Client: The target is the proteolytic subunit of the bacterial ATP-dependent Clp protease.

Its sequence is: MTGQVEDHMANLIVAQLLFLEAENPDKDIHLYINSPGGSVSAGLAIFDTMNFIKPEVSTICMGGAYSMGSFLLAAGQKGKRYSLANARVMIHQPSGGAQGQATDIEINAREILKIRDRLNRILAERTGQPLEKIEKDVERDFWLDAEEAKEYGLVDEVLERRPESL

The starting design, an 82-residue minibinder, is: QRSREEEWQENLELDFEILREIEREERRERGDDDDDDDEERFERALDLLEEFMRKGGMFVIYPDFDPDAVEALFALARAAAR

Predicted complex (target, then binder):
Amino acid sequence: MTGQVEDHMANLIVAQLLFLEAENPDKDIHLYINSPGGSVSAGLAIFDTMNFIKPEVSTICMGGAYSMGSFLLAAGQKGKRYSLANARVMIHQPSGGAQGQATDIEINAREILKIRDRLNRILAERTGQPLEKIEKDVERDFWLDAEEAKEYGLVDEVLERRPESL
Amino acid sequence: QRSREEEWQENLELDFEILREIEREERRERGDDDDDDDEERFERALDLLEEFMRKGGMFVIYPDFDPDAVEALFALARAAAR
């Protein structure tokens, strides 16, 4: 799946964030997102770096931000999270699988549920939605256009081309 | 009849047109368009962003699309791909 959030992409984005911080620690950084999501651990590495560095990180959705892509979209500096007018956003709970002995399956399932709880709490804080609503909405794919994403609290503004009128 | 992939690509193209107009206007408002060489580097930076975004993923940059920063970030990306 092209554009997935995975270890190589996360390592690159983390390195680029740190490079830009080093270049000018007082200048905002823009993170453009057109991604179907991917690995939760890779996405959380990017998330933690966004919160760690001194510059504020603005997020901009172009085309689409799904799953961990939409999570990172909402993780931008509040007031500086954007979506282009034609983008689609989707949130859903993490998925996973496990193989092995019954105990191994149980351990992995418990870990996925802990991760889900952590991600849901962050989304609730970032959107201002009640935790219970986040929990219900992410049970299945929850699709939003740009204006719905703004109303839901995933982004702060929708960027539109304004007609030139004189 | 459009497929899902065709619709996504069309939406991305429309979004990038919007982005180009916004960034060009902000550059003019900052007064950064007073040198033809700087204008060419700025437009090239937008072209590189569009090319990268068509492949999907994530891209970090400064808000003013500083061309030196863009070149450094793409050099970093090329090194990581090896």

What site does it cover?

Consultant: The binder's strand pairs with the edge of a target sheet, at H30 and Y32. Its first helix lies against target M62 and the loops around G63 and N86, while its third meets the target helix carrying Q16. All structures and binding changes here are computational predictions, unconfirmed by measurement.

Client: What does the binder mutation Y62P do?

Consultant: Y62, in the loop after the strand, touches target L20 and K27 and hydrogen-bonds to the backbone of L20 and N24. Predicted affinity is essentially unchanged, so the start remains our working design. Proline keeps only the L20 contact, suggesting those hydrogen bonds add little.

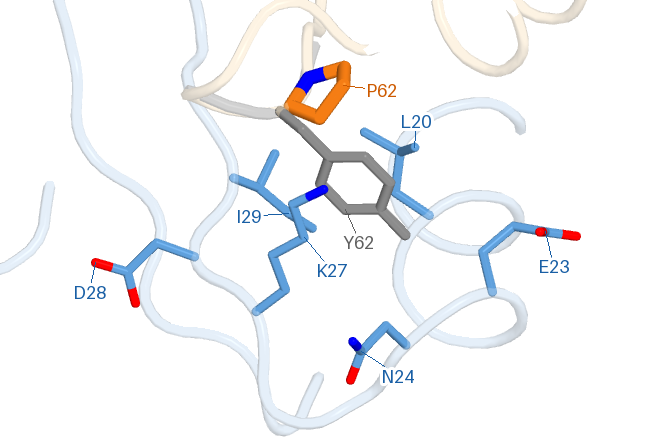
Y62P near target L20, N24 and K27, with the old side chain gray, the new one orange and target residues blue. These views use one predicted model apiece and draw its polar contacts as dashes; some don't hold up in repeat predictions, and the text doesn't count them.

Client: And D15T?

Consultant: D15, in the first helix, hydrogen-bonds to target N86 and the backbone of G63, N86 and A87. Predicted binding is far weaker, and the variant cannot be placed reliably. Threonine probably cannot replace a carboxylate that engages several backbone groups at once.

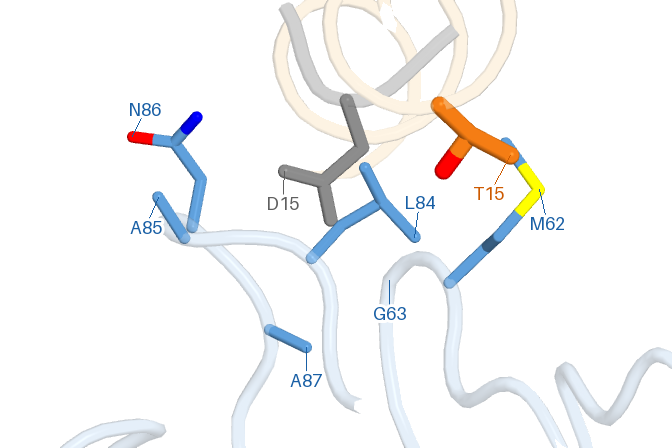
D15T, overlaid on the earlier design's pose, with target G63, N86 and A87.

Client: What about L49V?

Consultant: L49, in the second helix, rests on target Y32. Predicted affinity holds about level, and leucine stays. The shorter valine makes no lasting target contact, so this packing seems dispensable.

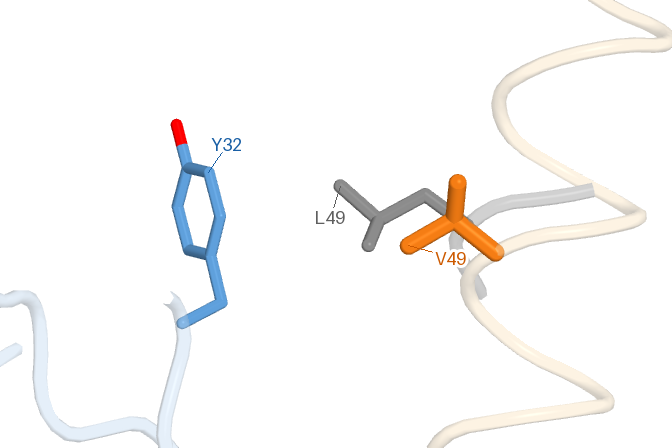
L49V beside target Y32.

Client: How does L14S+D64E fare?

Consultant: L14 in the first helix touches target N86, and loop residue D64 forms a salt bridge with target K27. Predicted affinity decreases. Both interactions survive, so they don't explain the result, though the third helix loses some packing on target F19 and L20.

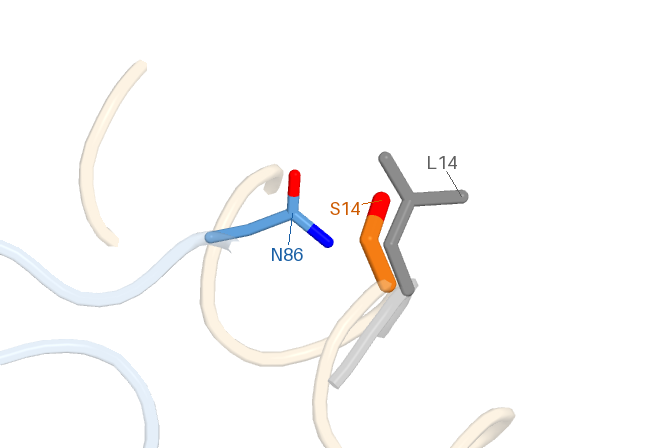
L14S beside target N86.

Client: What happens with L49Y?

Consultant: This again replaces the leucine lying on target Y32, and predicted binding is weaker. Tyrosine reaches both Y32 and M62 of the target, but binder F65 loses its Y32 contact. Since valine is tolerated, the larger ring may crowd its neighbors.

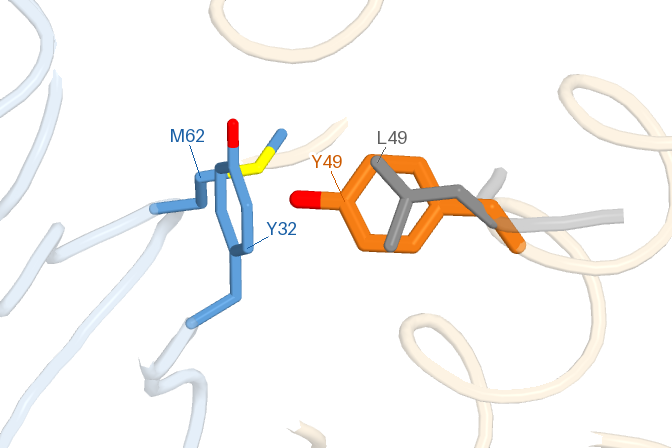
L49Y with target Y32 and M62.

Client: And I18N+L19I, in the first helix?

Consultant: I18 lies against target L84, E160 and R161, and L19 against target Y32 and M62. The pair lowers predicted affinity. I19 keeps both partners, whereas N18 retains only R161. Lost hydrophobic cover of L84 is a plausible cause, though the mutations aren't separated.

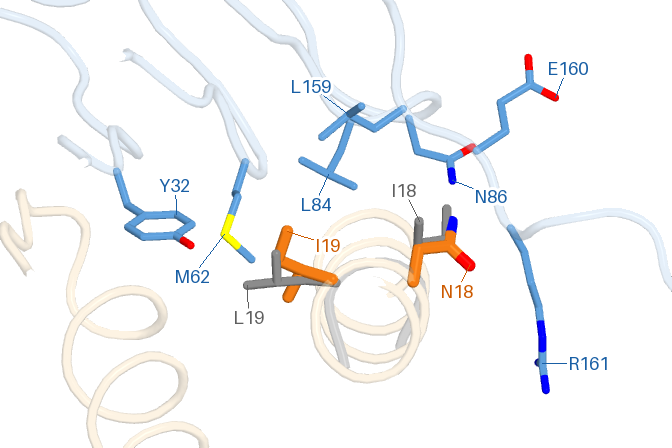
I18N+L19I among target Y32, M62, L84 and R161.

Client: What of F16L+L49E?

Consultant: F16, in the first helix, touches target M62, while L49 touches target Y32. Predicted binding is about as strong as before, and the working design stands. Both new residues merely graze their partners. New contacts from binder D15 and M53 to M62, and binder E23 to Y32, may compensate.

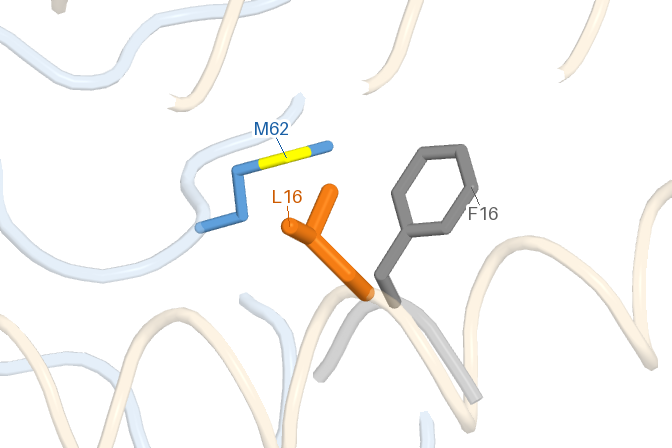
F16L beside target M62.

Client: What does W8R do?

Consultant: W8, in the first helix, hydrogen-bonds to target N34 and also touches G63 and Y66. Predicted affinity increases greatly, making this the working design. Arginine keeps those contacts, adds hydrogen bonds to the target backbone at T2 and N34, and reaches S35, P36 and G64. Binder E5 and Q9 now bond to T2 as well. The guanidinium group probably suits exposed backbone carbonyls and helps hold the target's N-terminal segment.

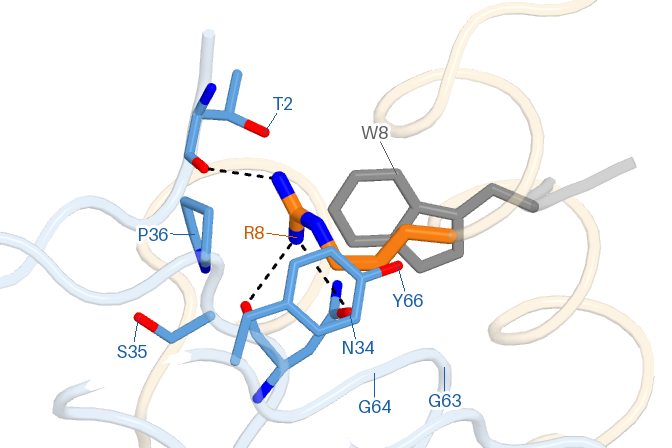
W8R among target T2, N34, P36 and Y66.

Client: With R8 in place, what about D15V?

Consultant: D15 still bonds to the target backbone at G63, N86 and A87. Predicted affinity falls steeply, and no dependable binding arrangement emerges. Valine's side chain cannot hydrogen-bond, and with the threonine result, this points to a need for the carboxylate.

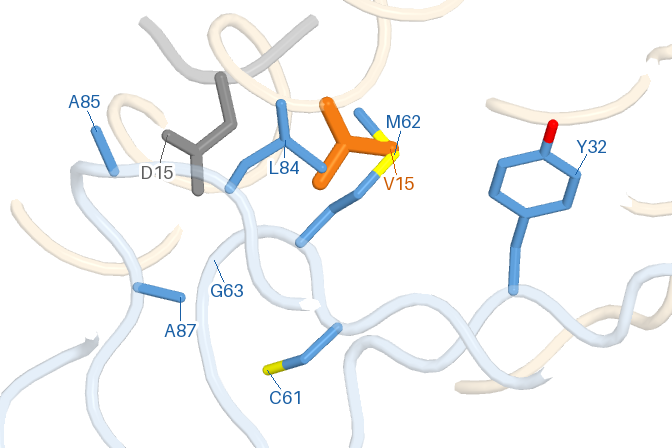
D15V, overlaid on the earlier design's pose, with target M62, G63 and A87.

Client: And E13A+Y62P?

Consultant: E13, in the first helix, has no regular target partner. Y62 touches target L20, E23 and K27 and bonds to the backbone of L20 and N24. Predicted binding is stronger, so both mutations join W8R in the working design. A13 makes no steady contact and P62 touches only L20, while the binder's strand gains packing on target I13 and Q16. Y62P alone is neutral in the starting design, so the gain could reflect alanine's helix preference or the combination; the contacts don't settle it.

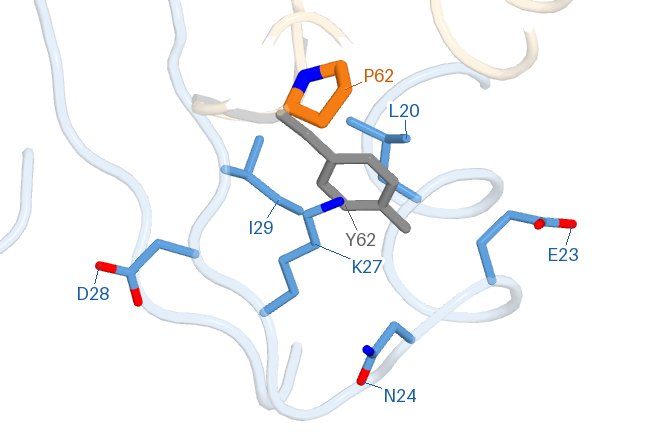
Y62P near target L20, E23 and K27.

Client: How does M58I do?

Consultant: From the strand, M58 reaches among target M9, I13, L31, I33 and L72. There is a large decrease in predicted affinity. Isoleucine loses M9 and L72, suggesting that this hydrophobic pocket needs methionine's length and flexibility.

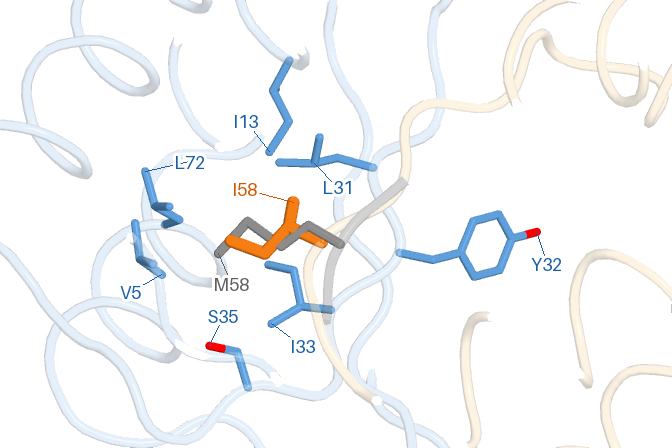
M58I among target I13, L31, I33 and L72.

Client: What about L73A+A80L, in the third helix?

Consultant: L73 lies against target Q16, F19 and L20, and A80's backbone bonds to target H8. Predicted binding is much weaker. A73 keeps only a backbone hydrogen bond to Q16, while L80 touches target L12 instead of H8. Bonds to target T2 also disappear. Losing L73's packing may be the main cost, but neither mutation is isolated.

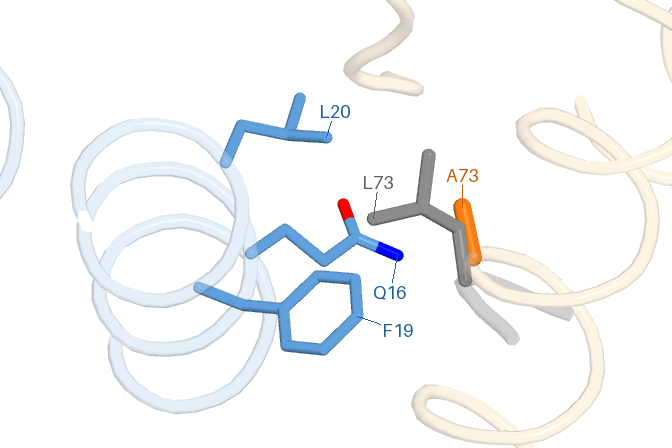
L73A beside target Q16, F19 and L20.

Client: And I61A+P63G?

Consultant: Strand residue I61 pairs with target H30 and touches Y32; loop residue P63 rests on target K27, D28 and H30. Predicted affinity decreases. A61 keeps the pairing and G63 gains a backbone bond to D28, but both positions lose their packing. That loss, or a floppier loop, could be responsible.

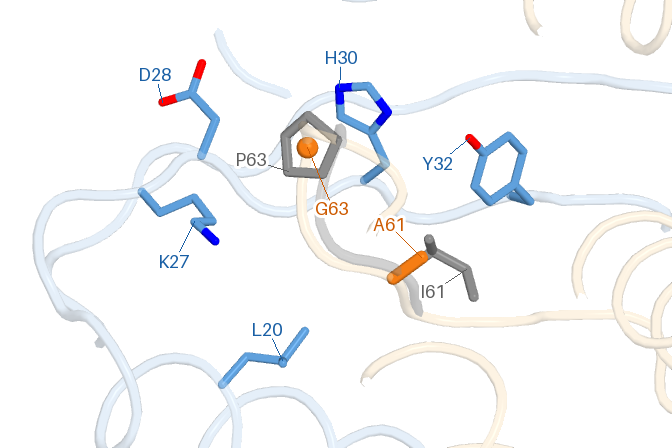
I61A+P63G with target K27, D28, H30 and Y32.

Client: What does I18E do?

Consultant: In the working design, I18 contacts target L84 and E160. Predicted binding becomes far weaker. Glutamate only brushes this patch, and its charge probably sits poorly beside nonpolar L84 and acidic E160. A preference for hydrophobic residues would also fit the variant containing I18N.

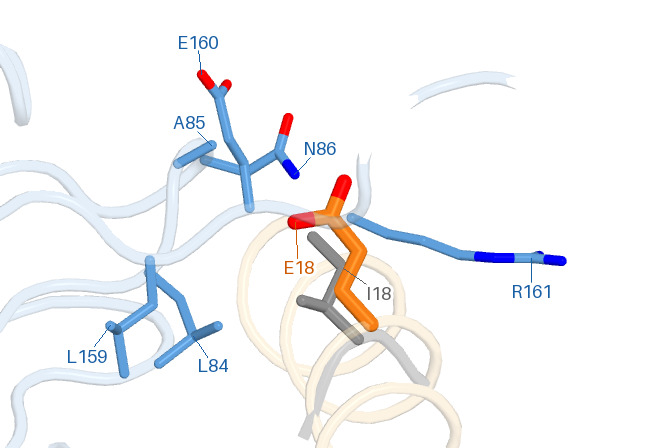
I18E among target L84, L159, E160 and R161.

Client: How about R8K+F65H?

Consultant: R8 bonds to target T2 and N34, while loop residue F65 scarcely reaches target Y32. Predicted affinity drops sharply, leaving no trustworthy model of the complex. Lysine keeps the charge but may be unable to reproduce arginine's hydrogen bonds, although F65H could contribute.

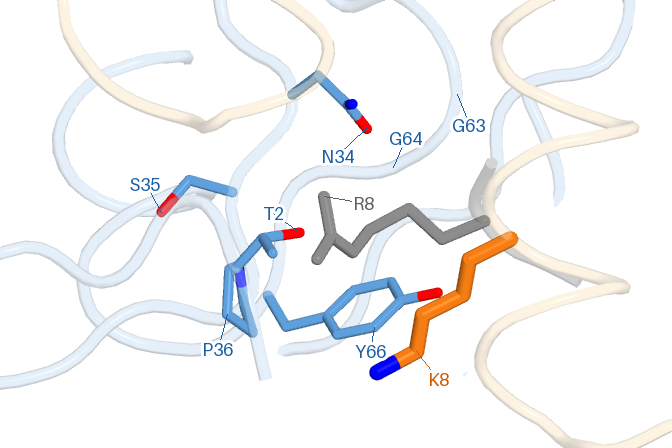
R8K, overlaid on the earlier design's pose, with target T2, N34 and Y66.

Client: And R8W+K55R?

Consultant: R8 holds the target backbone at T2 and N34, and K55, in the second helix, makes a backbone bond with target G3. This variant is predicted to bind much more weakly. Tryptophan covers the same surface without arginine's bonds to the backbone, R55 only skims the target's N-terminus, and binder E5 and Q9 release T2. This mirrors W8R, suggesting position 8 accounts for much of the loss.

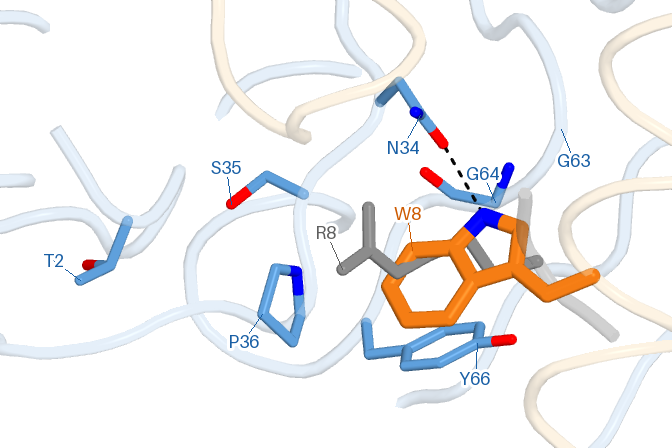
R8W among target T2, N34, P36 and Y66.

Client: What happens with L12K+E21N, in the first helix?

Consultant: Binder L12 sits on target N34 and M62, and E21 forms a salt bridge with target R161. Predicted affinity decreases greatly, and the binder's placement becomes uncertain. Putting a charge against M62, removing the salt bridge, or both may be the cause.

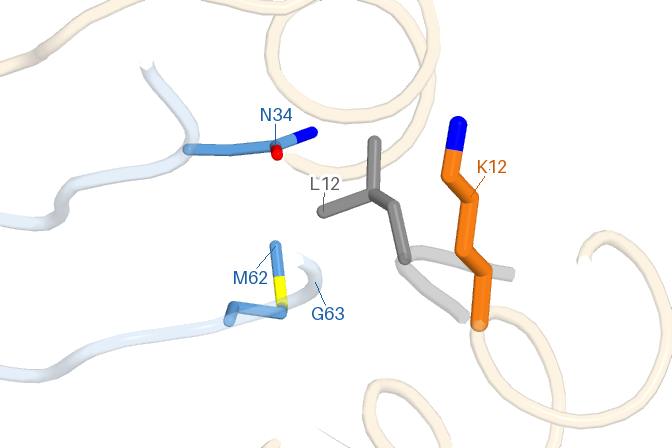
L12K with target N34, M62 and G63.

Client: Which design comes out best overall?

Consultant: W8R+E13A+Y62P, with far stronger predicted binding than the start and a confidently modelled interface.

Its sequence is: QRSREEERQENLALDFEILREIEREERRERGDDDDDDDEERFERALDLLEEFMRKGGMFVIPPDFDPDAVEALFALARAAAR

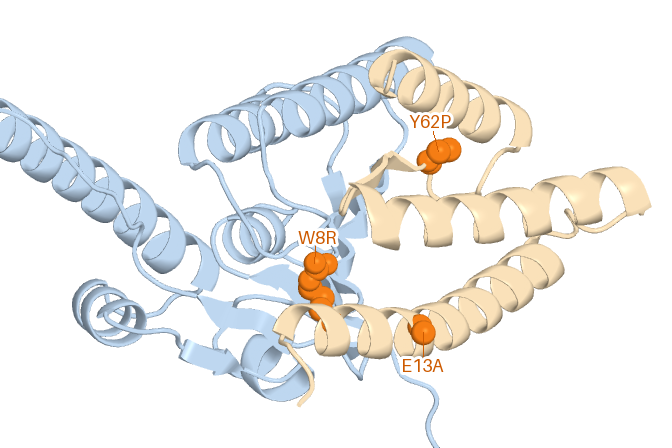
The final complex, with the target pale blue, the binder pale orange and the side chains changed by W8R+E13A+Y62P as orange spheres.

Client: So what does this target want from a binder?

Consultant: The predictions favor two polar anchors on the binder's first helix, both bonding to target backbone: arginine at 8 for T2 and N34, and aspartate at 15 for G63, N86 and A87. They also favor a hydrophobic residue at 18 over target L84, and a paired strand that sends methionine 58 into the pocket by target M9 and L72. Double mutations suggest, less firmly, keeping binder L12, E21, I61, P63 and L73.

Binder positions 16, 49 and 62 appear more forgiving, although tyrosine at 49 is disfavored. Above all, the predictions argue against threonine or valine at 15, glutamate at 18, isoleucine at 58, and tryptophan or probably lysine at 8.